Scientist: The target is a primosomal replication protein PriB/PriC domain protein from Gammaproteobacteria.

Target sequence: MAMTRAQQMVDKYIEAEMAVLEGRSVTFGGRTLTMADLNQIREGRSEWERRLAAEIANTKGGRFGYSLATFE

Starting nanobody, numbered sequentially: QVQLQESGGGVVGPGGSLRLACAFSGRTSSIVIIAWFRQTPGEERDFVAAIIMSNGRTSYGDFVEGRFTITRDNAKNTVNLQMNFLKPEDTADYYCAAVTSLLFSSKALYWGQGTQVTVSS

Here is the predicted structure of the unmutated complex.
């Protein structure tokens, strides 16, 4: 896989939101979703967006090395 | 917060064209999808078109049959709906809607006020 799980899940939620807006019944996680479920779908996307943001921050943080000798 | 304002509605004859615009402002980076819906009195809103902001993928309601085109103008913060070959059945109030991220907005879904399109025979 070229994408992380967090990115894959965000993409899946966006496609589910699109399908629901179209008026299609979408099966997601064993449930059939409709326009009435849009708030719940976006709540799930927001959870994975938080995870993706944390993942990106950890990647940038992984470039920093700290040593007590650096300060003296 | 995201604010939406539709414009471009009016009265045209059958076969005519109109171009609707949805201007969005506020926390516009939180917008994930812009969509157009339409509604006639006493009926539920019908899906017209949508565009995914991250990749530009579009989708259209079956009744559109290639007559409408949704596009984004990044410089103007608008999404436009070009409507060609209009039919009396296209007469409705047209609404834009924005699906947003919770991380950057207090609401997941915002609606504009609507713009009336009337196709008279």
């Amino acid at each position: 896989m070229a994408m992380t799980r967090a990115q894959q899940m965000v993409d899946k939620y966006i496609e589910a939101e699109m399908a629901v807006l179209e008026g299609r019944s979408v099966t997601f996680g064993g449930r059939t979703l409709t326009m009435a479920d849009l708030n719940q779908i976006r709540e799930g996307r927001s959870e994975w967006e938080r995870r993706l943001a944390a993942e990106i921050a950890n990647t940038k943080g992984g470039r920093f090395g700290y040593s007590l000798a650096t300060f003296e | 917060q995201v604010q939406l304002q539709e414009s471009g509605g009016g009265v045209v004859g059958p076969g005519g064209s109109l171009r609707l615009a949805c201007a969005f402002s506020g926390r516009t980076s939180s917008i994930v999808i812009i969509a157009w819906f339409r509604q006639t009195p006493g009926e539920e809103r019908d899906f017209v078109a949508a565009i995914i902001m991250s990749n530009g993928r579009t989708s259209y309601g079956d009744f559109v049959e290639g007559r409408f085109t949704i596009t984004r103008d990044n410089a103007k913060n608008t999404v436009n709906l070009q409507m060609n070959f209009l039919k009396p059945e296209d007469t409705a109030d047209y609404y834009c809607a924005a699906v947003t991220s919770l991380l950057f907005s207090s609401k997941a879904l915002y609606w504009g006020q609507g713009t009336q399109v009337t196709v008279s025979s």

Colleague: The structures and every effect on binding come from computation, not from measurement.

Scientist: What do S59R and T100V do to the nanobody?

Colleague: They are predicted to impair binding, so the starting design remains the parent. In it, S59 in CDR2 hydrogen-bonds to the target's E22, and T100 in CDR3 bonds through its backbone to the target's R45. Arginine might seem a good partner for E22, but this design cannot be placed reliably, so its contacts are unknown.

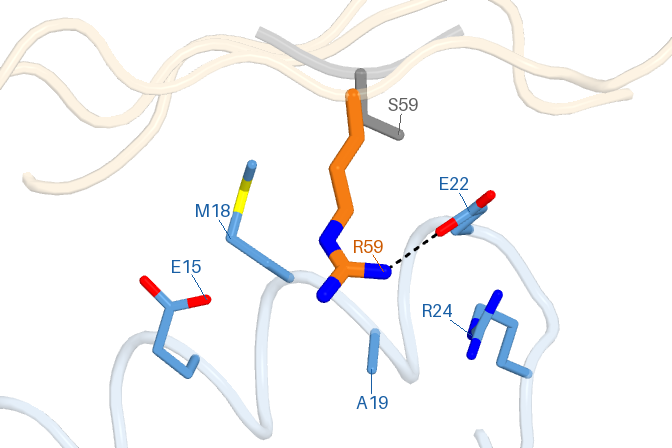
S59R near the target's E15, M18 and E22, with the old side chain gray, the new one orange and target residues blue. Each close-up shows one of several predicted models, with close polar atoms joined by dashes; the discussion ignores those that don't recur across predictions.

Scientist: And I52R, R57K and S59Q, all in CDR2?

Colleague: That design scores below the parent. I52 normally rests against the target's I14 and M18, while R57 forms a salt bridge with its E15. The new binding mode is uncertain. Lysine keeps the charge at 57, but a charge at 52 may suit that hydrophobic patch poorly.

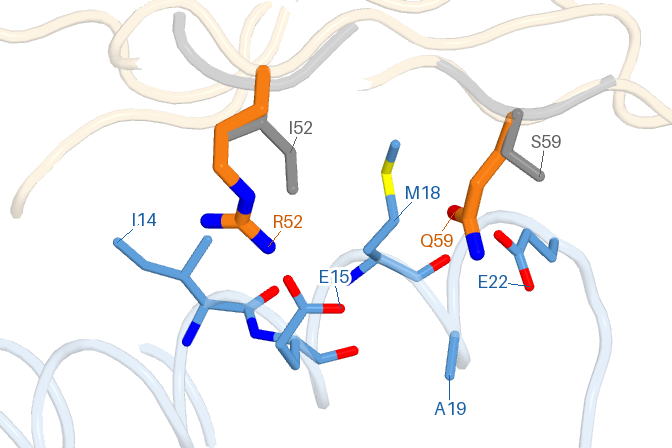
I52R and S59Q laid onto the parent's pose, with the target's I14, E15, M18 and E22.

Scientist: How about I33L, L103T and L109F?

Colleague: Predicted affinity decreases. In the parent, I33 in CDR1 lies against the target's E17, M18 and L21. In CDR3, L103 leans on the target's E49 and R50, and L109 only grazes its L38. Threonine offers less nonpolar surface and the other mutations change shape, but without a trustworthy pose the cause stays open.

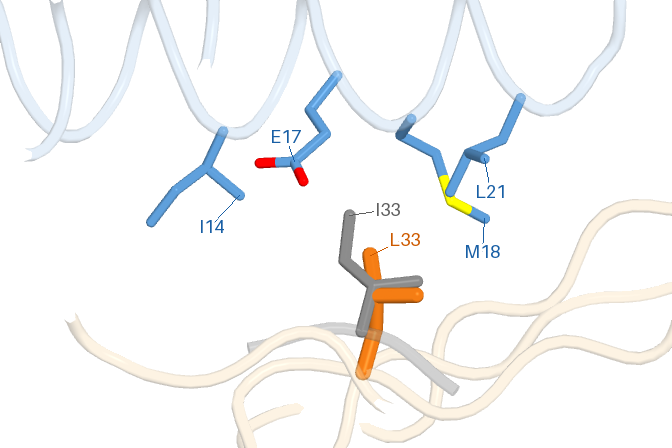
I33L beside the target's I14, E17, M18 and L21.

Scientist: What happens with I52N, S59Y and T100Q?

Colleague: The combination is predicted to be damaging, and it has no well-defined placement. Asparagine puts a polar amide where isoleucine covers the target's I14 and M18. Tyrosine keeps a hydroxyl at 59, though much farther from the backbone, perhaps too far to reproduce the bond to the target's E22.

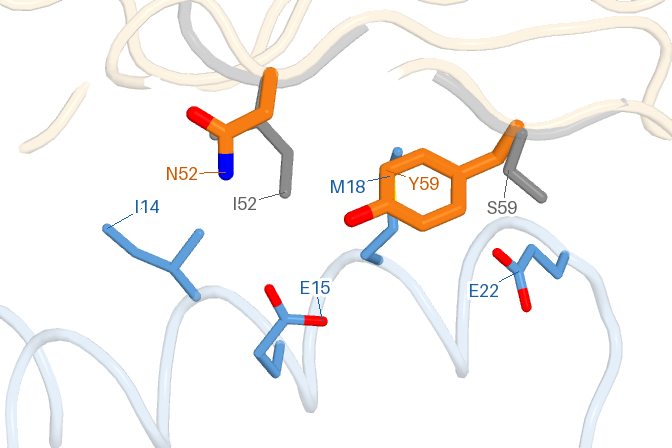
S59Y and I52N overlaid on the parent's pose, with the target's I14, M18 and E22.

Scientist: Suppose S59Y comes with V99P and L109Y.

Colleague: This also scores below the parent. V99 in CDR3 ordinarily touches the target's L21. Proline restricts the backbone and could disturb the neighboring bond from T100 to the target's R45, though the model is too uncertain to show it.

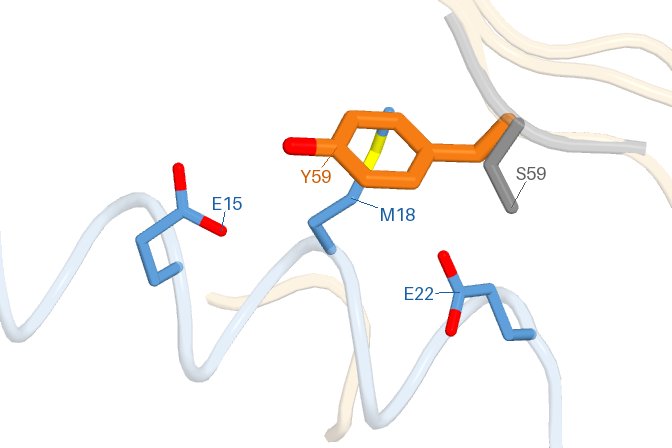
S59Y laid onto the parent's pose, near the target's E15, M18 and E22.

Scientist: What about I52L, S59G and L103R?

Colleague: They are expected to impair binding, and no dependable pose emerges. Glycine removes the hydroxyl that bonds to the target's E22, and leucine changes the branching at 52. Arginine at 103 could pair with the target's E49, but it could equally be repelled by the adjacent R50.

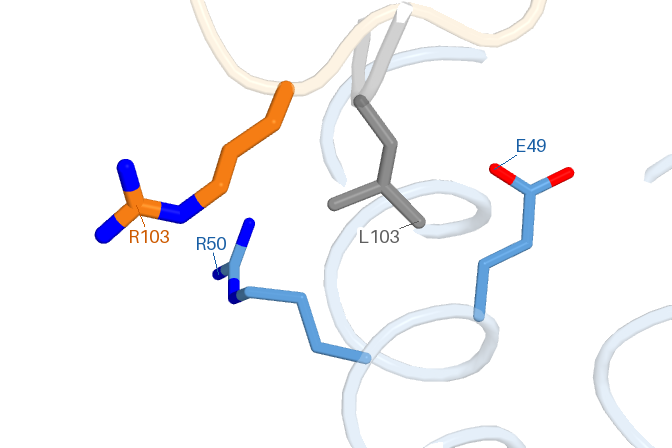
L103R overlaid on the parent's pose, beside the target's E49 and R50.

Scientist: How does V32I with R57L fare?

Colleague: It scores below the parent. V32 in CDR1 sits against the target's I14 and R45, and isoleucine adds just one carbon. Leucine at 57 cannot form the salt bridge to the target's E15. That is a plausible cost, but the mutations come together and the new geometry is unresolved.

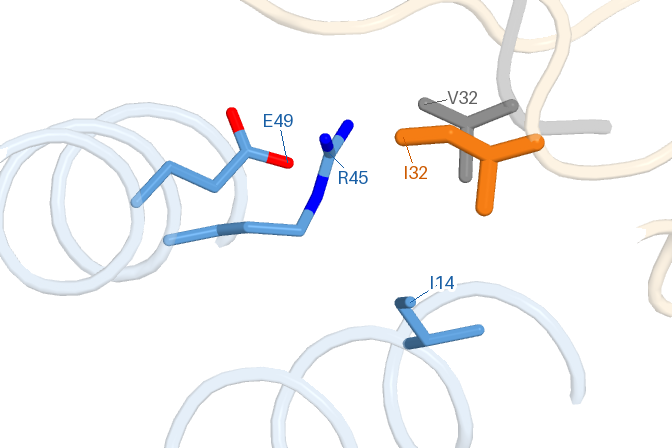
V32I near the target's I14, R45 and E49.

Scientist: And I51V with T58V?

Colleague: These are predicted to be tolerated, scoring about level with the parent, which is kept. Position 51 in CDR2 has no lasting target contact with either side chain. T58 only brushes the target's M18, and valine loses that touch. Both seem peripheral to the interface.

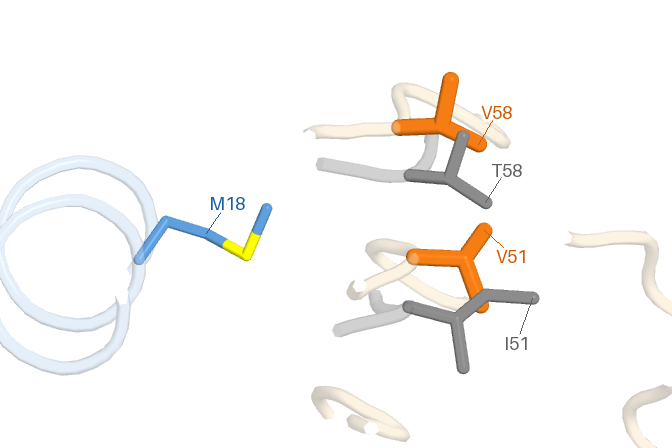
T58V and I51V with the target's M18.

Scientist: What do S101A, L103W and L109H do in CDR3?

Colleague: Predicted affinity goes down. The parent's S101 hydrogen-bonds to the target's E49, which alanine's side chain cannot do. Tryptophan and histidine also replace leucines with rigid rings. The design has no clear placement, so the lost hydroxyl is only one candidate explanation.

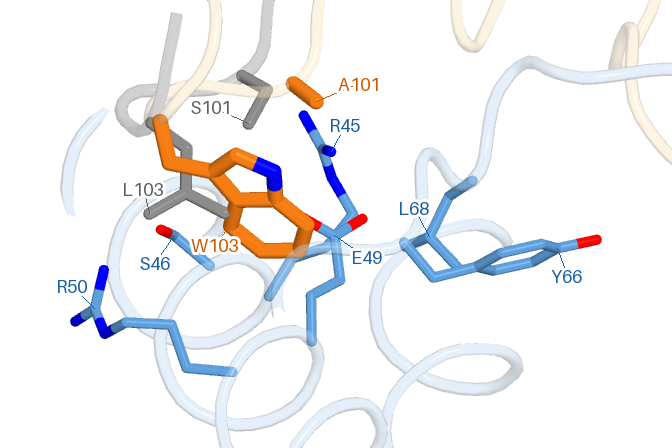
L103W and S101A near the target's R45, S46, E49 and R50.

Scientist: How about I52V, S59F and S101R?

Colleague: Together they are predicted to be damaging. Valine offers less surface to the target's I14 and M18, and phenylalanine has no hydroxyl for its E22. Arginine at 101 complements the target's E49 in charge but may be too long. All this is inference, since the pose is unreliable.

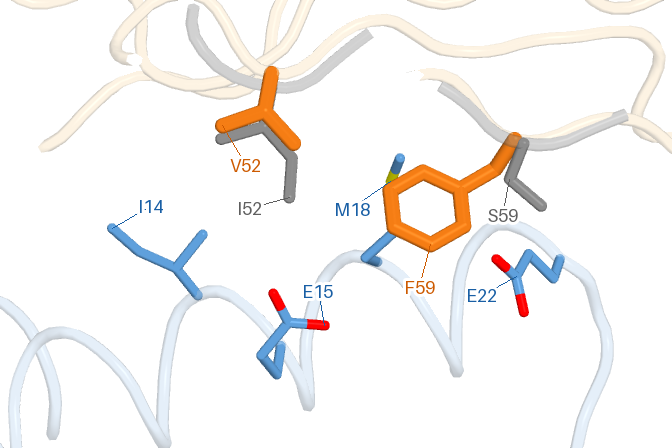
S59F and I52V laid onto the parent's pose, with the target's I14, M18 and E22.

Scientist: What comes of V32Y, T100E and A108Q?

Colleague: The design scores below the parent, with its position on the target unsettled. A108 in CDR3 normally nestles against the target's R42, where glutamine may not fit. Glutamate at 100 might attract the target's R45, but the parent's bond there uses the backbone, so a matching charge need not help. Tyrosine's ring at 32 is another possible cause.

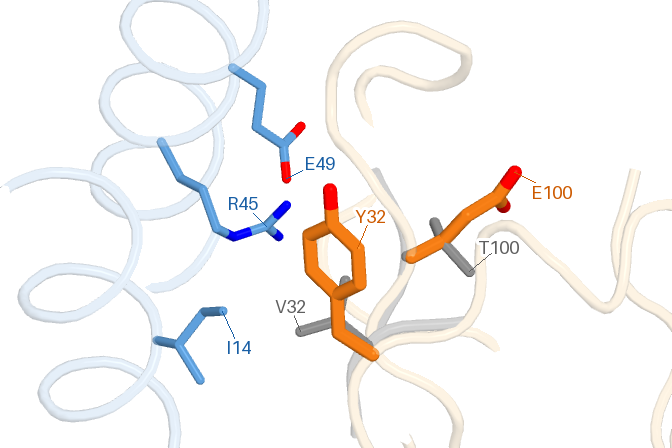
V32Y and T100E overlaid on the parent's pose, near the target's I14, R45 and E49.

Scientist: And A35W with I52W?

Colleague: The pair is predicted to impair binding. The nanobody's A35, in CDR1, makes no persistent target contact, while I52 already meets the target's I14 and M18. Tryptophans could crowd the interface or the nanobody itself, but there is no convincing pose to tell from.

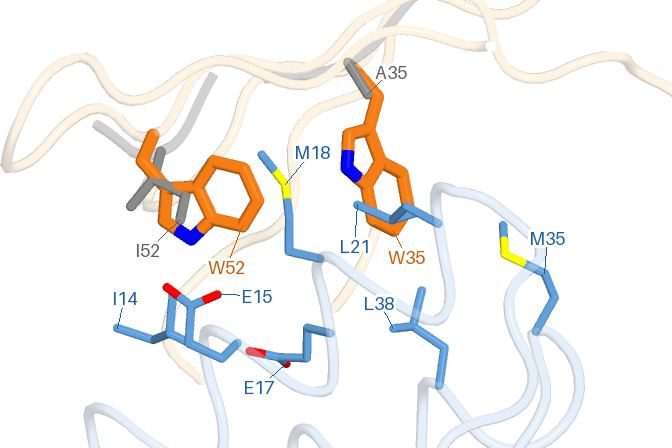
I52W and A35W laid onto the parent's pose, near the target's I14, M18, L21 and L38.

Scientist: What about T58Y, S59Y and S101L?

Colleague: Predicted affinity falls, and the binding mode is again uncertain. These replace both serines that hydrogen-bond to the target's glutamates, E22 and E49, with larger, more hydrophobic residues. They also add a ring at 58, on the edge of the interface.

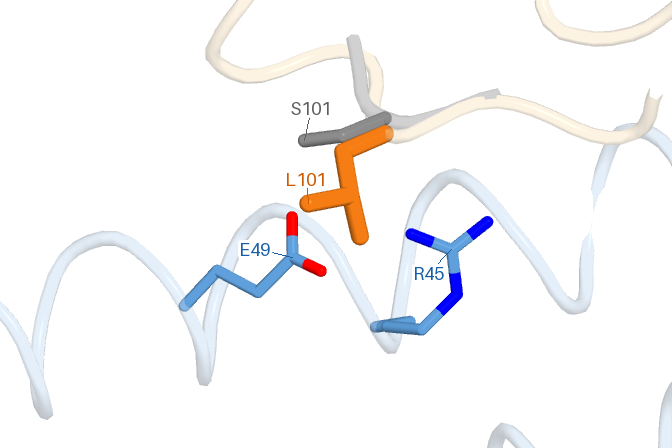
S101L overlaid on the parent's pose, beside the target's R45 and E49.

Scientist: What happens with L102K, S106D and A108S?

Colleague: This design scores far above the parent and takes its place. L102 in CDR3 lies against the target's R42, E43 and S46, with a backbone bond to S46. Lysine loses the S46 contacts in this model, but stays against R42 and E43 and adds a salt bridge to E43. S108 still touches the target's R42, and position 106 has no stable contact before or after.

Scientist: Is the salt bridge responsible?

Colleague: It is a reasonable guess, because lysine offers both a hydrocarbon stem for packing and a charged tip. However, no design separates these mutations, and all are carried forward.

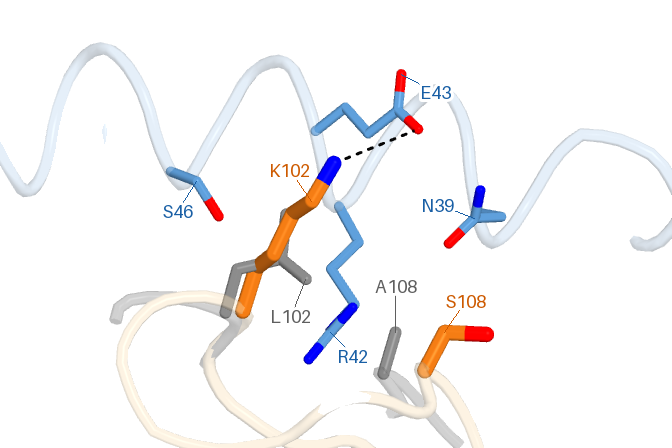
L102K and A108S with the target's N39, R42, E43 and S46.

Scientist: On that parent, what do T100Q, S101Y and S108Q do?

Colleague: They are predicted to be severely damaging, so the parent stays. In it, T100 hydrogen-bonds to the target's R42 and R45, S101 bonds to its R42 and E49, and S108 touches R42. Larger side chains may disrupt this close network, though the variant cannot be positioned with confidence.

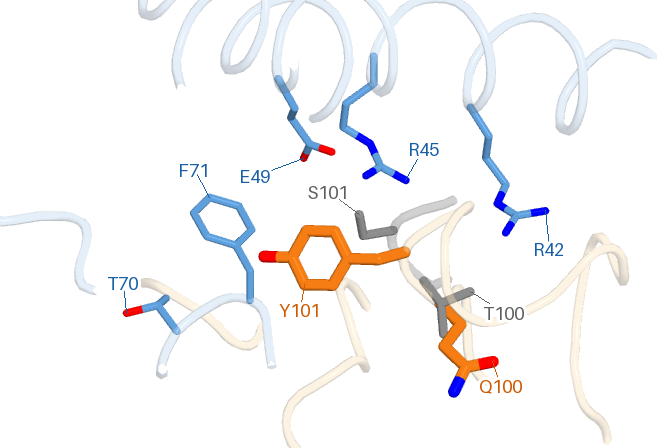
S101Y and T100Q near the target's R42, R45 and E49.

Scientist: And V32R with S101N?

Colleague: Predicted affinity increases, and this becomes the parent. R32 gives up valine's contact with the target's I14, stays against its R45 and reaches its E49 to form a salt bridge. N101 keeps the hydrogen bond to E49 but loses the backbone bond to the target's R42, which V99 now touches. The added pairing with E49 may outweigh the repulsion between R32 and R45, but neither mutation is tested alone.

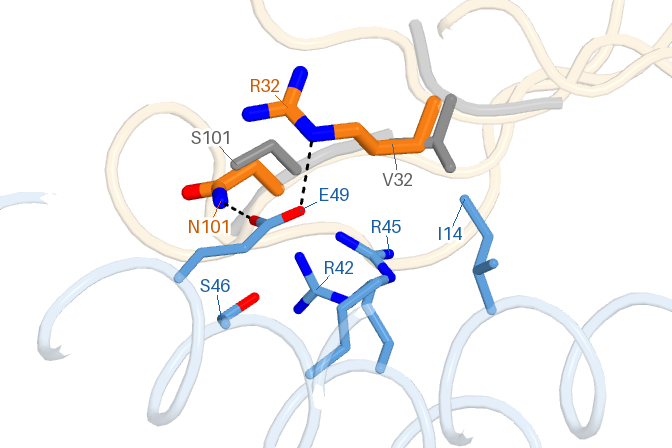
V32R and S101N with the target's I14, R42, R45 and E49.

Scientist: Which design is best overall?

Colleague: That last one, carrying V32R, S101N, L102K, S106D and A108S. It scores far above the start, and its predicted interface is moderately confident.

Final sequence: QVQLQESGGGVVGPGGSLRLACAFSGRTSSIRIIAWFRQTPGEERDFVAAIIMSNGRTSYGDFVEGRFTITRDNAKNTVNLQMNFLKPEDTADYYCAAVTNKLFSDKSLYWGQGTQVTVSS

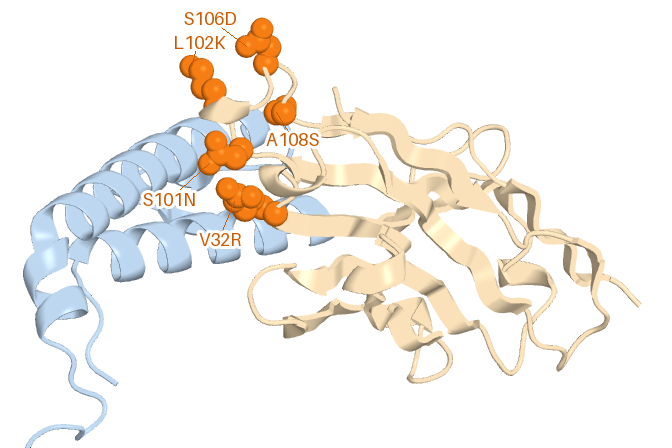
The final complex, with the target pale blue, the nanobody pale orange and the mutated side chains as orange spheres.

Scientist: So what does this target want from a binder?

Colleague: The predictions favor hydrophobic cover for the target's helical patch of I14, M18 and L21. The nanobody supplies it through I33, A50, I52, V99 and the framework's F37 and F47.

They also favor partners for the surrounding glutamates. The nanobody's R57 pairs with E15, K102 with E43 and R32 with E49, while the compact polar S59 and N101 hydrogen-bond to E22 and E49. CDR3 adds backbone bonds from T100, K102 and S105 to the target's R45, S46 and R42, respectively. The small S108 fits against the target's N39 and R42, and L109 against its L38.

As for what to avoid, every design that replaces I52, S59, T100, L103 or L109 scores lower, as do those with glutamine at 108 or alanine, leucine, tyrosine or arginine at 101. These mutations always come in combination, so each is a caution rather than an isolated effect. Added aromatic bulk never accompanies a predicted gain. Positive charge does, where it is modelled to reach a free-standing or shared glutamate from positions 102 and 32, but arginine at 52, 59, 101 or 103 appears only in lower-scoring designs.